User: What surface does this antibody Fv cover on its target, a YCII-related domain-containing protein?

Target: MFIVTLTYIRPVEEIDAHMEAHVAWLRRHYESSLFVASGRQVPRVGGVILARSGDRAALEAVLAEDPFAQHKLARIDIVEFTPSMTAPGAEALKSI

Starting design: VH: EVQLVESGGGLVQPGGSLRLSCAASGFTFSWYDMNWVRQAPGKGLEWVSWIYPSRNLKYYADSVKGRFTISRDNAKNSLSLQMNSLRDEDTAVYYCAREGEVETINGLDVWGQGTTVTVSS VL: DIQMTQSPSSVSASVGDRVTITCRASQGIVNYLAWYQQKPGKAPKFLIYAASNLRSGVPSRFSGSGSGTDFTLTISSLQPEDFATYYCLQLDSLPWTFGGGTKVEIK

Predicted structure:
Amino acid sequence: MFIVTLTYIRPVEEIDAHMEAHVAWLRRHYESSLFVASGRQVPRVGGVILARSGDRAALEAVLAEDPFAQHKLARIDIVEFTPSMTAPGAEALKSI
Amino acid sequence: EVQLVESGGGLVQPGGSLRLSCAASGFTFSWYDMNWVRQAPGKGLEWVSWIYPSRNLKYYADSVKGRFTISRDNAKNSLSLQMNSLRDEDTAVYYCAREGEVETINGLDVWGQGTTVTVSS
Amino acid sequence: DIQMTQSPSSVSASVGDRVTITCRASQGIVNYLAWYQQKPGKAPKFLIYAASNLRSGVPSRFSGSGSGTDFTLTISSLQPEDFATYYCLQLDSLPWTFGGGTKVEIK
Repeated sequence: MFIVTLTYIRPVEEIDAHMEAHVAWLRRHYESSLFVASGRQVPRVGGVILARSGDRAALEAVLAEDPFAQHKLARIDIVEFTPSMTAPGAEALKSI
Repeated sequence: EVQLVESGGGLVQPGGSLRLSCAASGFTFSWYDMNWVRQAPGKGLEWVSWIYPSRNLKYYADSVKGRFTISRDNAKNSLSLQMNSLRDEDTAVYYCAREGEVETINGLDVWGQGTTVTVSS
Repeated sequence: DIQMTQSPSSVSASVGDRVTITCRASQGIVNYLAWYQQKPGKAPKFLIYAASNLRSGVPSRFSGSGSGTDFTLTISSLQPEDFATYYCLQLDSLPWTFGGGTKVEIK
């Protein structure tokens, strides 16, 4: 799996101005099953996206199309890990 | 002193390939977004490509997408541009440029002297 | 992509003249605009960032203004060393785009 961290580097007002386009981009990649989950960081300093295992270069190409990346609204970091342990009811994470 | 030095320009036939390099010194190269900008003889500046510090993200002008590949080696403080399927319109001086941080001095703030690429039959 | 329309394409002027160069963005870019000066055979020199902030070492006769879509570079009293080509660059959204340039030449 991939953990994608977005850290805001422009004012929150500008983040909010591009939020609809960002959410539209997210929806396309949920429809393709690339994205598993996403959400806002607490406190609100960025976002997190969980993506399926796969080709890292393909994920990077998808992330380059994010309006938050194109407008340099957020810095993007990627961590890959293999889920080897899960809580009961979350076993599906081991197979994605 | 903060410095960028391009190399690898030359004469090449249409359809050929060329690899440009940019050597960086006097600053922490791995902290900065890097760009290639070109200028055809007697013409204006044209942005070509951009790369993230971590190499996670790359972006290209439509005119070069699919033919050019930007890359960087942060251990060697070098930026590269692999140019394939070259065309007459790719003839230009190619500049390596450092991009300042959005929240401070946002712009292409350090430029190399350029390296000349000539695509001619 | 954001298109930058720069005008005029050239201006003939005398030393001491006030010169005004404009850039218009095809969509709002807030203040994410830079200005560059280029002399023949040289790399561009970075003059102004965030539409209006002079870089260190840039003479105070240079000023930038504007936000949104309409931006202006002004040289209040043209000097011999200011005869050059000037470019704007938008830095709001990738791909980055330059204006077409303005050549300032001796009348």

Advisor: It covers the target's R10 loop and nearby E14, along with a stretch running from helical Q70 and H71 through K72 into the strand bearing R75, I76 and I78. All structures and binding outcomes here are computed rather than measured. Numbering is sequential along each chain; binder residues are marked heavy or light, and the rest are the target's.

User: What does light Y32Q do?

Advisor: The modelled interface deteriorates sharply. In CDR-L1, the tyrosine lies against R10 and E14 and hydrogen-bonds to both. Glutamine can also form hydrogen bonds, but probably cannot replace the broad ring. This candidate has no reliable placement, so its contacts are unknown.

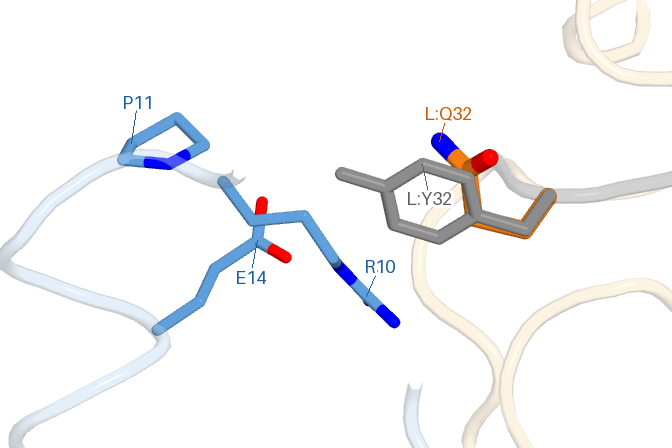
Light Y32Q overlaid on the earlier pose near R10, P11 and E14, with the old side chain gray, the new one orange and target residues blue. Dashes in these pictures mark polar contacts in a single prediction; the description keeps to bonds found in a majority of the models.

User: And heavy D33T?

Advisor: This also makes the modelled interface much worse. The CDR-H1 aspartate forms a salt bridge with K72, and with threonine no dependable pose emerges. Losing the negative charge beside that lysine is the likely cause.

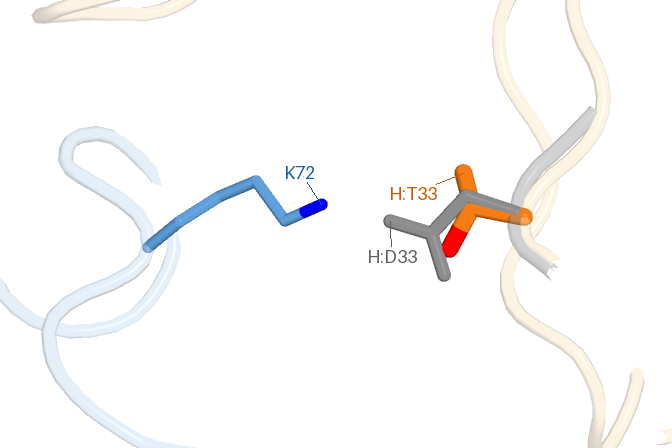
Heavy D33T overlaid on the earlier pose beside K72.

User: How does heavy Y59H fare?

Advisor: The modelled interface holds about level. The CDR-H2 tyrosine touches Q70 and hydrogen-bonds to it, whereas histidine bonds to the backbone of A64. One polar contact may offset the other. The starting design remains the running best.

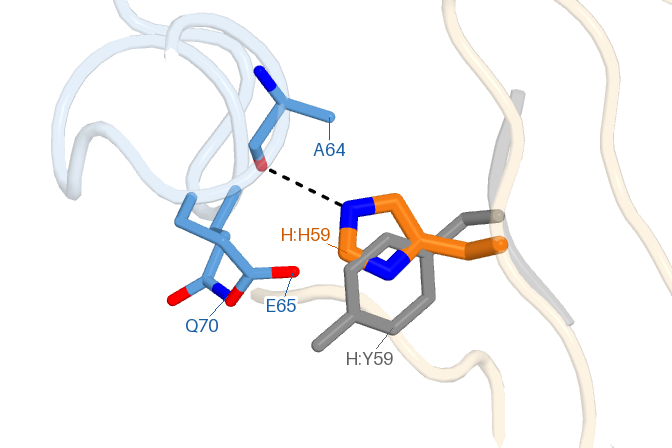
Heavy Y59H with A64, E65 and Q70.

User: What about light V30Y?

Advisor: The modelled interface improves, and this candidate becomes the running best. Valine in CDR-L1 only grazes R10 and E14, while tyrosine rests against E14, presumably thanks to its longer reach. Elsewhere, heavy L57 meets E60 and heavy E103 meets I9, though heavy Y59 loses its hydrogen bond to Q70.

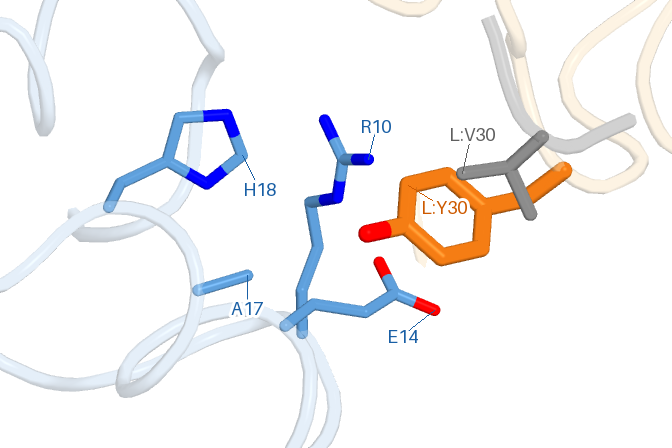
Light V30Y with R10, E14, A17 and H18.

User: On that background, what does heavy Y52H do?

Advisor: It causes a large deterioration in the modelled interface. This CDR-H2 tyrosine lies along R75 and I76, hydrogen-bonding to R75 and the I76 backbone. The smaller histidine may cover the strand less well, but the candidate cannot be placed with confidence.

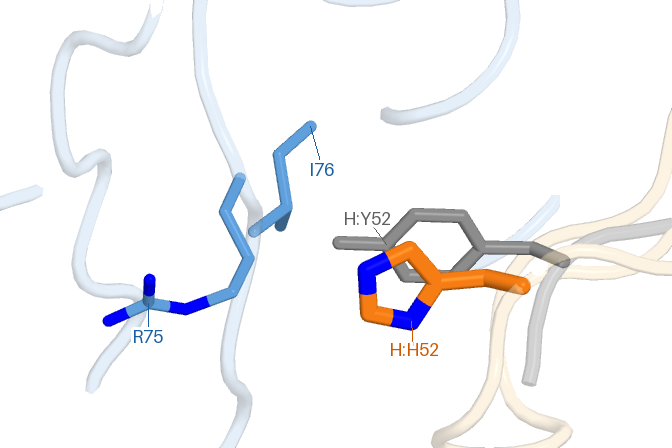
Heavy Y52H with R75 and I76.

User: What happens with heavy E99R?

Advisor: The modelled interface deteriorates severely, leaving no trustworthy pose. The CDR-H3 glutamate shares K72 with heavy D33 as a salt-bridge partner. Arginine reverses the charge, probably turning attraction into repulsion.

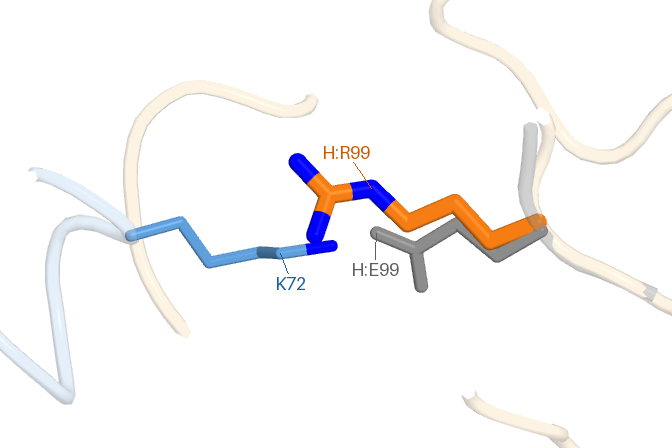
Heavy E99R overlaid on the earlier pose beside K72.

User: And the substitution light L94T?

Advisor: The modelled interface is essentially unchanged, so leucine stays. Both residues make the same CDR-L3 main-chain hydrogen bond to the Q70 backbone, which may explain the tolerance. Heavy W50 gains contact with K72 and heavy Y59 with A64, without a net benefit.

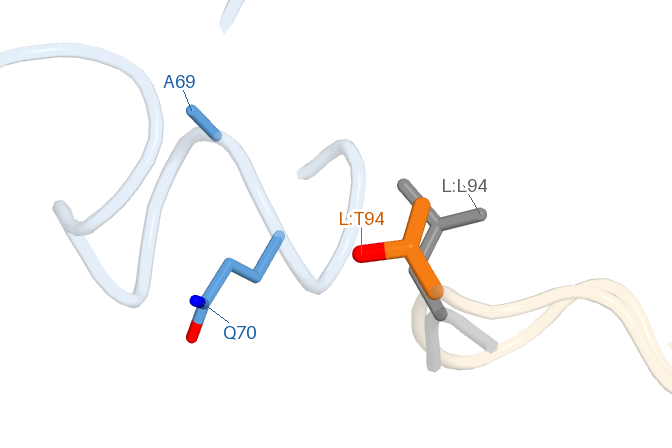
Light L94T with A69 and Q70.

User: What about its neighbour, light S93L?

Advisor: The modelled interface improves greatly. Serine touches H71, while leucine spans both Q70 and H71, plausibly burying more of the helix end. Heavy W50 also meets K72, and heavy N56 reaches R56 and I78, while contacts of heavy L57 with E60, heavy V102 with K72 and heavy E103 with I9 disappear. The running best now carries light V30Y and light S93L.

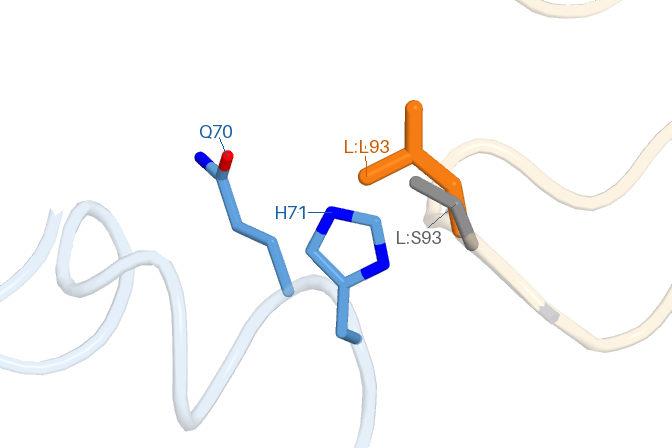
Light S93L with Q70 and H71.

User: How does heavy L57N compare?

Advisor: Here the modelled interface deteriorates steeply. The CDR-H2 leucine nestles against A64 and I76, whereas asparagine hardly reaches I76. A polar amide seems poorly suited to this nonpolar patch. Neighbouring heavy N56 also loses its hydrogen bond to R56 and its contact with E60.

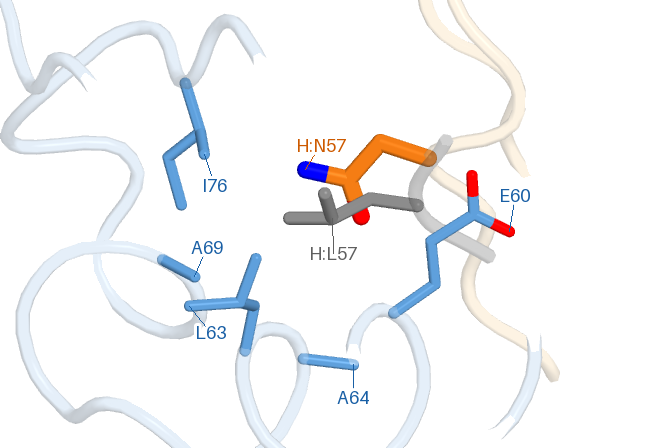
Heavy L57N with E60, L63, A64, A69 and I76.

User: What does heavy Y52H do on the current running best?

Advisor: The modelled interface deteriorates, though less drastically than before. Histidine keeps the hydrogen bond to the I76 backbone but gives up tyrosine's close fit against R75 and I76. That suggests the bond alone is not enough.

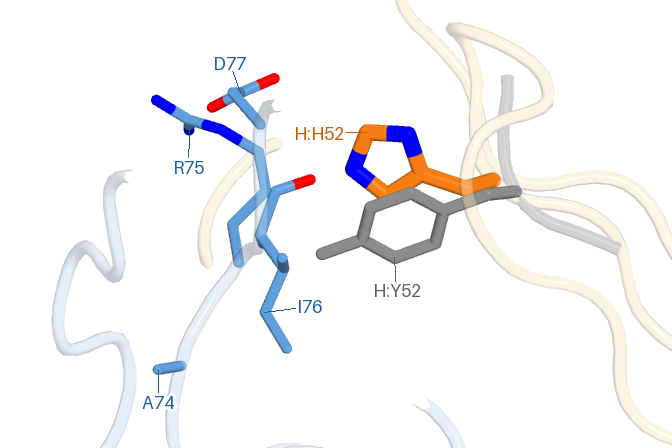
Heavy Y52H with A74, R75, I76 and D77.

User: And a larger ring, heavy Y52W?

Advisor: That candidate also has a poorer modelled interface. Tryptophan lies across A74, R75 and I76 but lacks the backbone hydrogen bond. As with histidine, heavy N56 loses contact with E60. Tyrosine appears to suit this strand because it supplies both the packing and the bond.

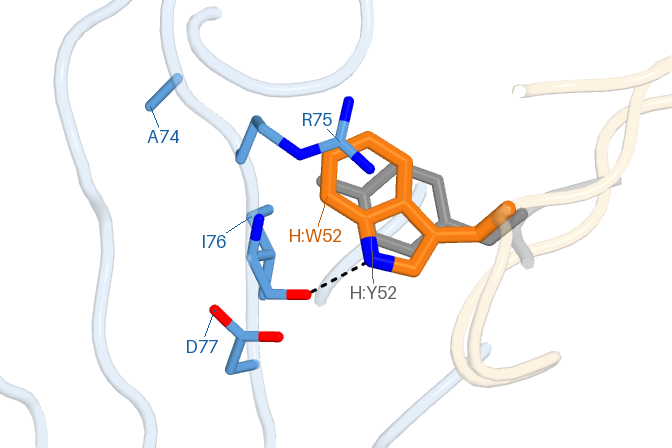
Heavy Y52W with A74, R75, I76 and D77.

User: What follows from light D92Q?

Advisor: A large deterioration of the modelled interface. In the running best, this CDR-L3 aspartate makes a backbone hydrogen bond to H71. Glutamine instead touches H71 and bonds to R10, which gains a bond from light L91 but loses one from light Y32. These exchanges do not clearly explain so large a drop; removing a negative charge near R10 may contribute.

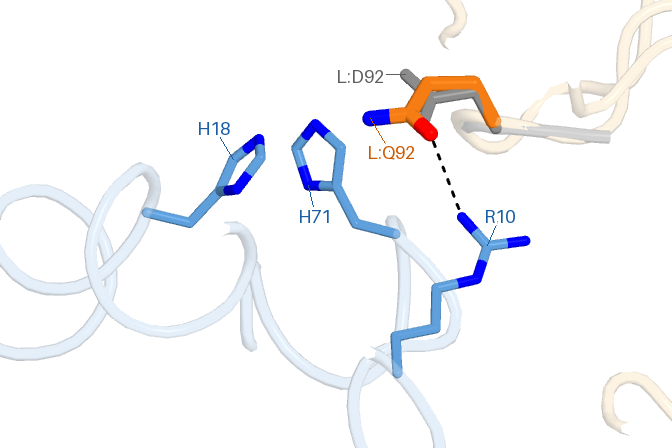
Light D92Q with R10, H18 and H71.

User: How about heavy D33K?

Advisor: The modelled interface deteriorates badly, and the pose becomes uncertain. The aspartate now forms salt bridges with both K72 and R75, which lysine would be expected to repel. Together with the threonine result, this points to a need for negative charge here.

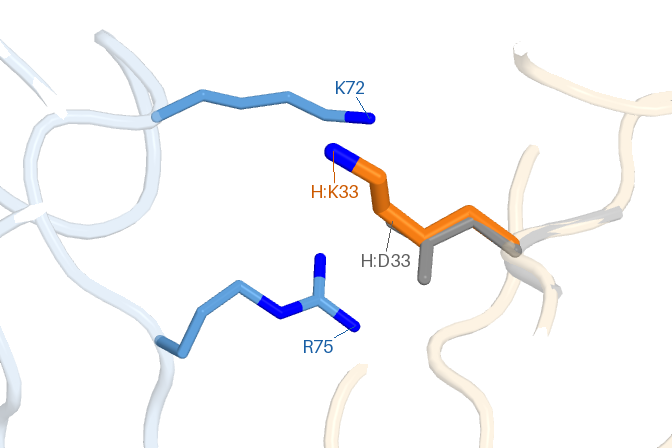
Heavy D33K overlaid on the earlier pose beside K72 and R75.

User: What does heavy R55I do?

Advisor: It improves the modelled interface and joins the running best. The CDR-H2 arginine merely brushes E60, while isoleucine settles against I76 and I78, probably a better match for those hydrophobic side chains. Heavy N56 trades its R56 bond and its packing with E60 and I78 for a backbone hydrogen bond to E60.

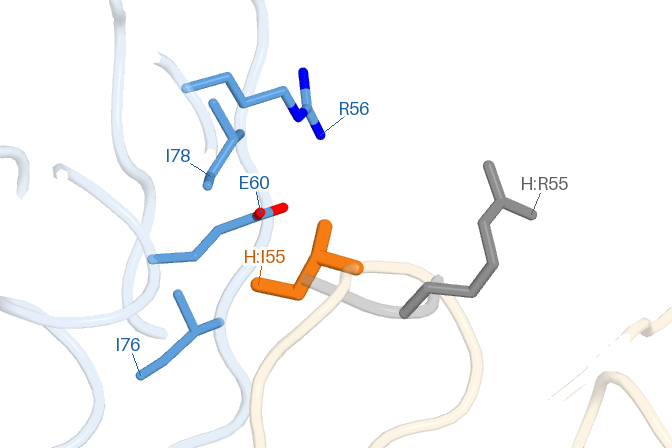
Heavy R55I with R56, E60, I76 and I78.

User: And heavy W31D?

Advisor: Little changes in the modelled interface, and tryptophan is retained. Neither residue makes a consistent target contact from this CDR-H1 position, which likely explains why such different chemistry matters so little.

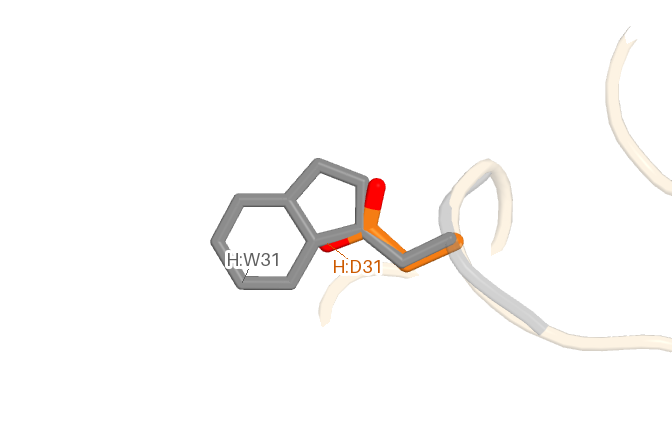
Heavy W31D, with no target residue close enough to draw.

User: How does light D92P fare?

Advisor: The modelled interface deteriorates greatly. In this running best, the aspartate forms a salt bridge with R10 and backbone hydrogen bonds to R10 and H71. Proline only skims Q70, H71 and K72. It removes the charge and constrains the backbone, either of which could matter, and new contacts from heavy L57 to E60 and I76 do not compensate.

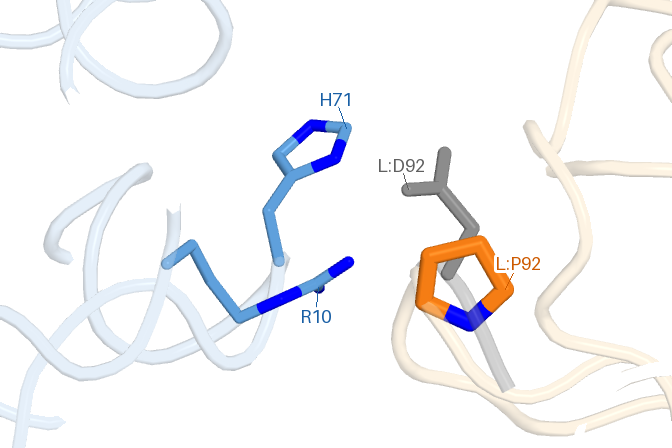
Light D92P with R10 and H71.

User: Which candidate is best overall?

Advisor: The one combining light V30Y, light S93L and heavy R55I. Its modelled interface is confidently predicted and much improved over the start.

Final design: VH: EVQLVESGGGLVQPGGSLRLSCAASGFTFSWYDMNWVRQAPGKGLEWVSWIYPSINLKYYADSVKGRFTISRDNAKNSLSLQMNSLRDEDTAVYYCAREGEVETINGLDVWGQGTTVTVSS VL: DIQMTQSPSSVSASVGDRVTITCRASQGIYNYLAWYQQKPGKAPKFLIYAASNLRSGVPSRFSGSGSGTDFTLTISSLQPEDFATYYCLQLDLLPWTFGGGTKVEIK

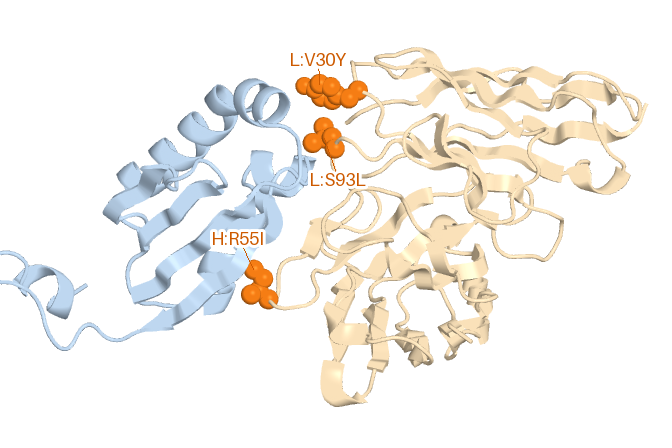
The whole final complex, with the target pale blue, the binder pale orange and the side chains that differ from the start as orange spheres.

User: So what does this target want from a binder?

Advisor: The predictions favor acidic side chains facing its positive charges: heavy D33 at K72 and R75, heavy E99 at K72, and light D92 at R10. They also favor tyrosines that both pack and hydrogen-bond, with light Y32 at R10 and E14 and heavy Y52 along R75 and I76.

Around these, they favor nonpolar or aromatic side chains that reach the surface: heavy I55 against I76 and I78, heavy L57 against L63 and A64, light L93 across Q70 and H71, and light Y30 against E14. Heavy positions 31 and 59 and light position 94 tolerate the one substitution tried at each.

The changes to avoid, on these predictions, are neutralizing or reversing those acids, replacing light Y32 with glutamine, exchanging heavy Y52 for histidine or tryptophan, and putting a polar amide in place of heavy L57.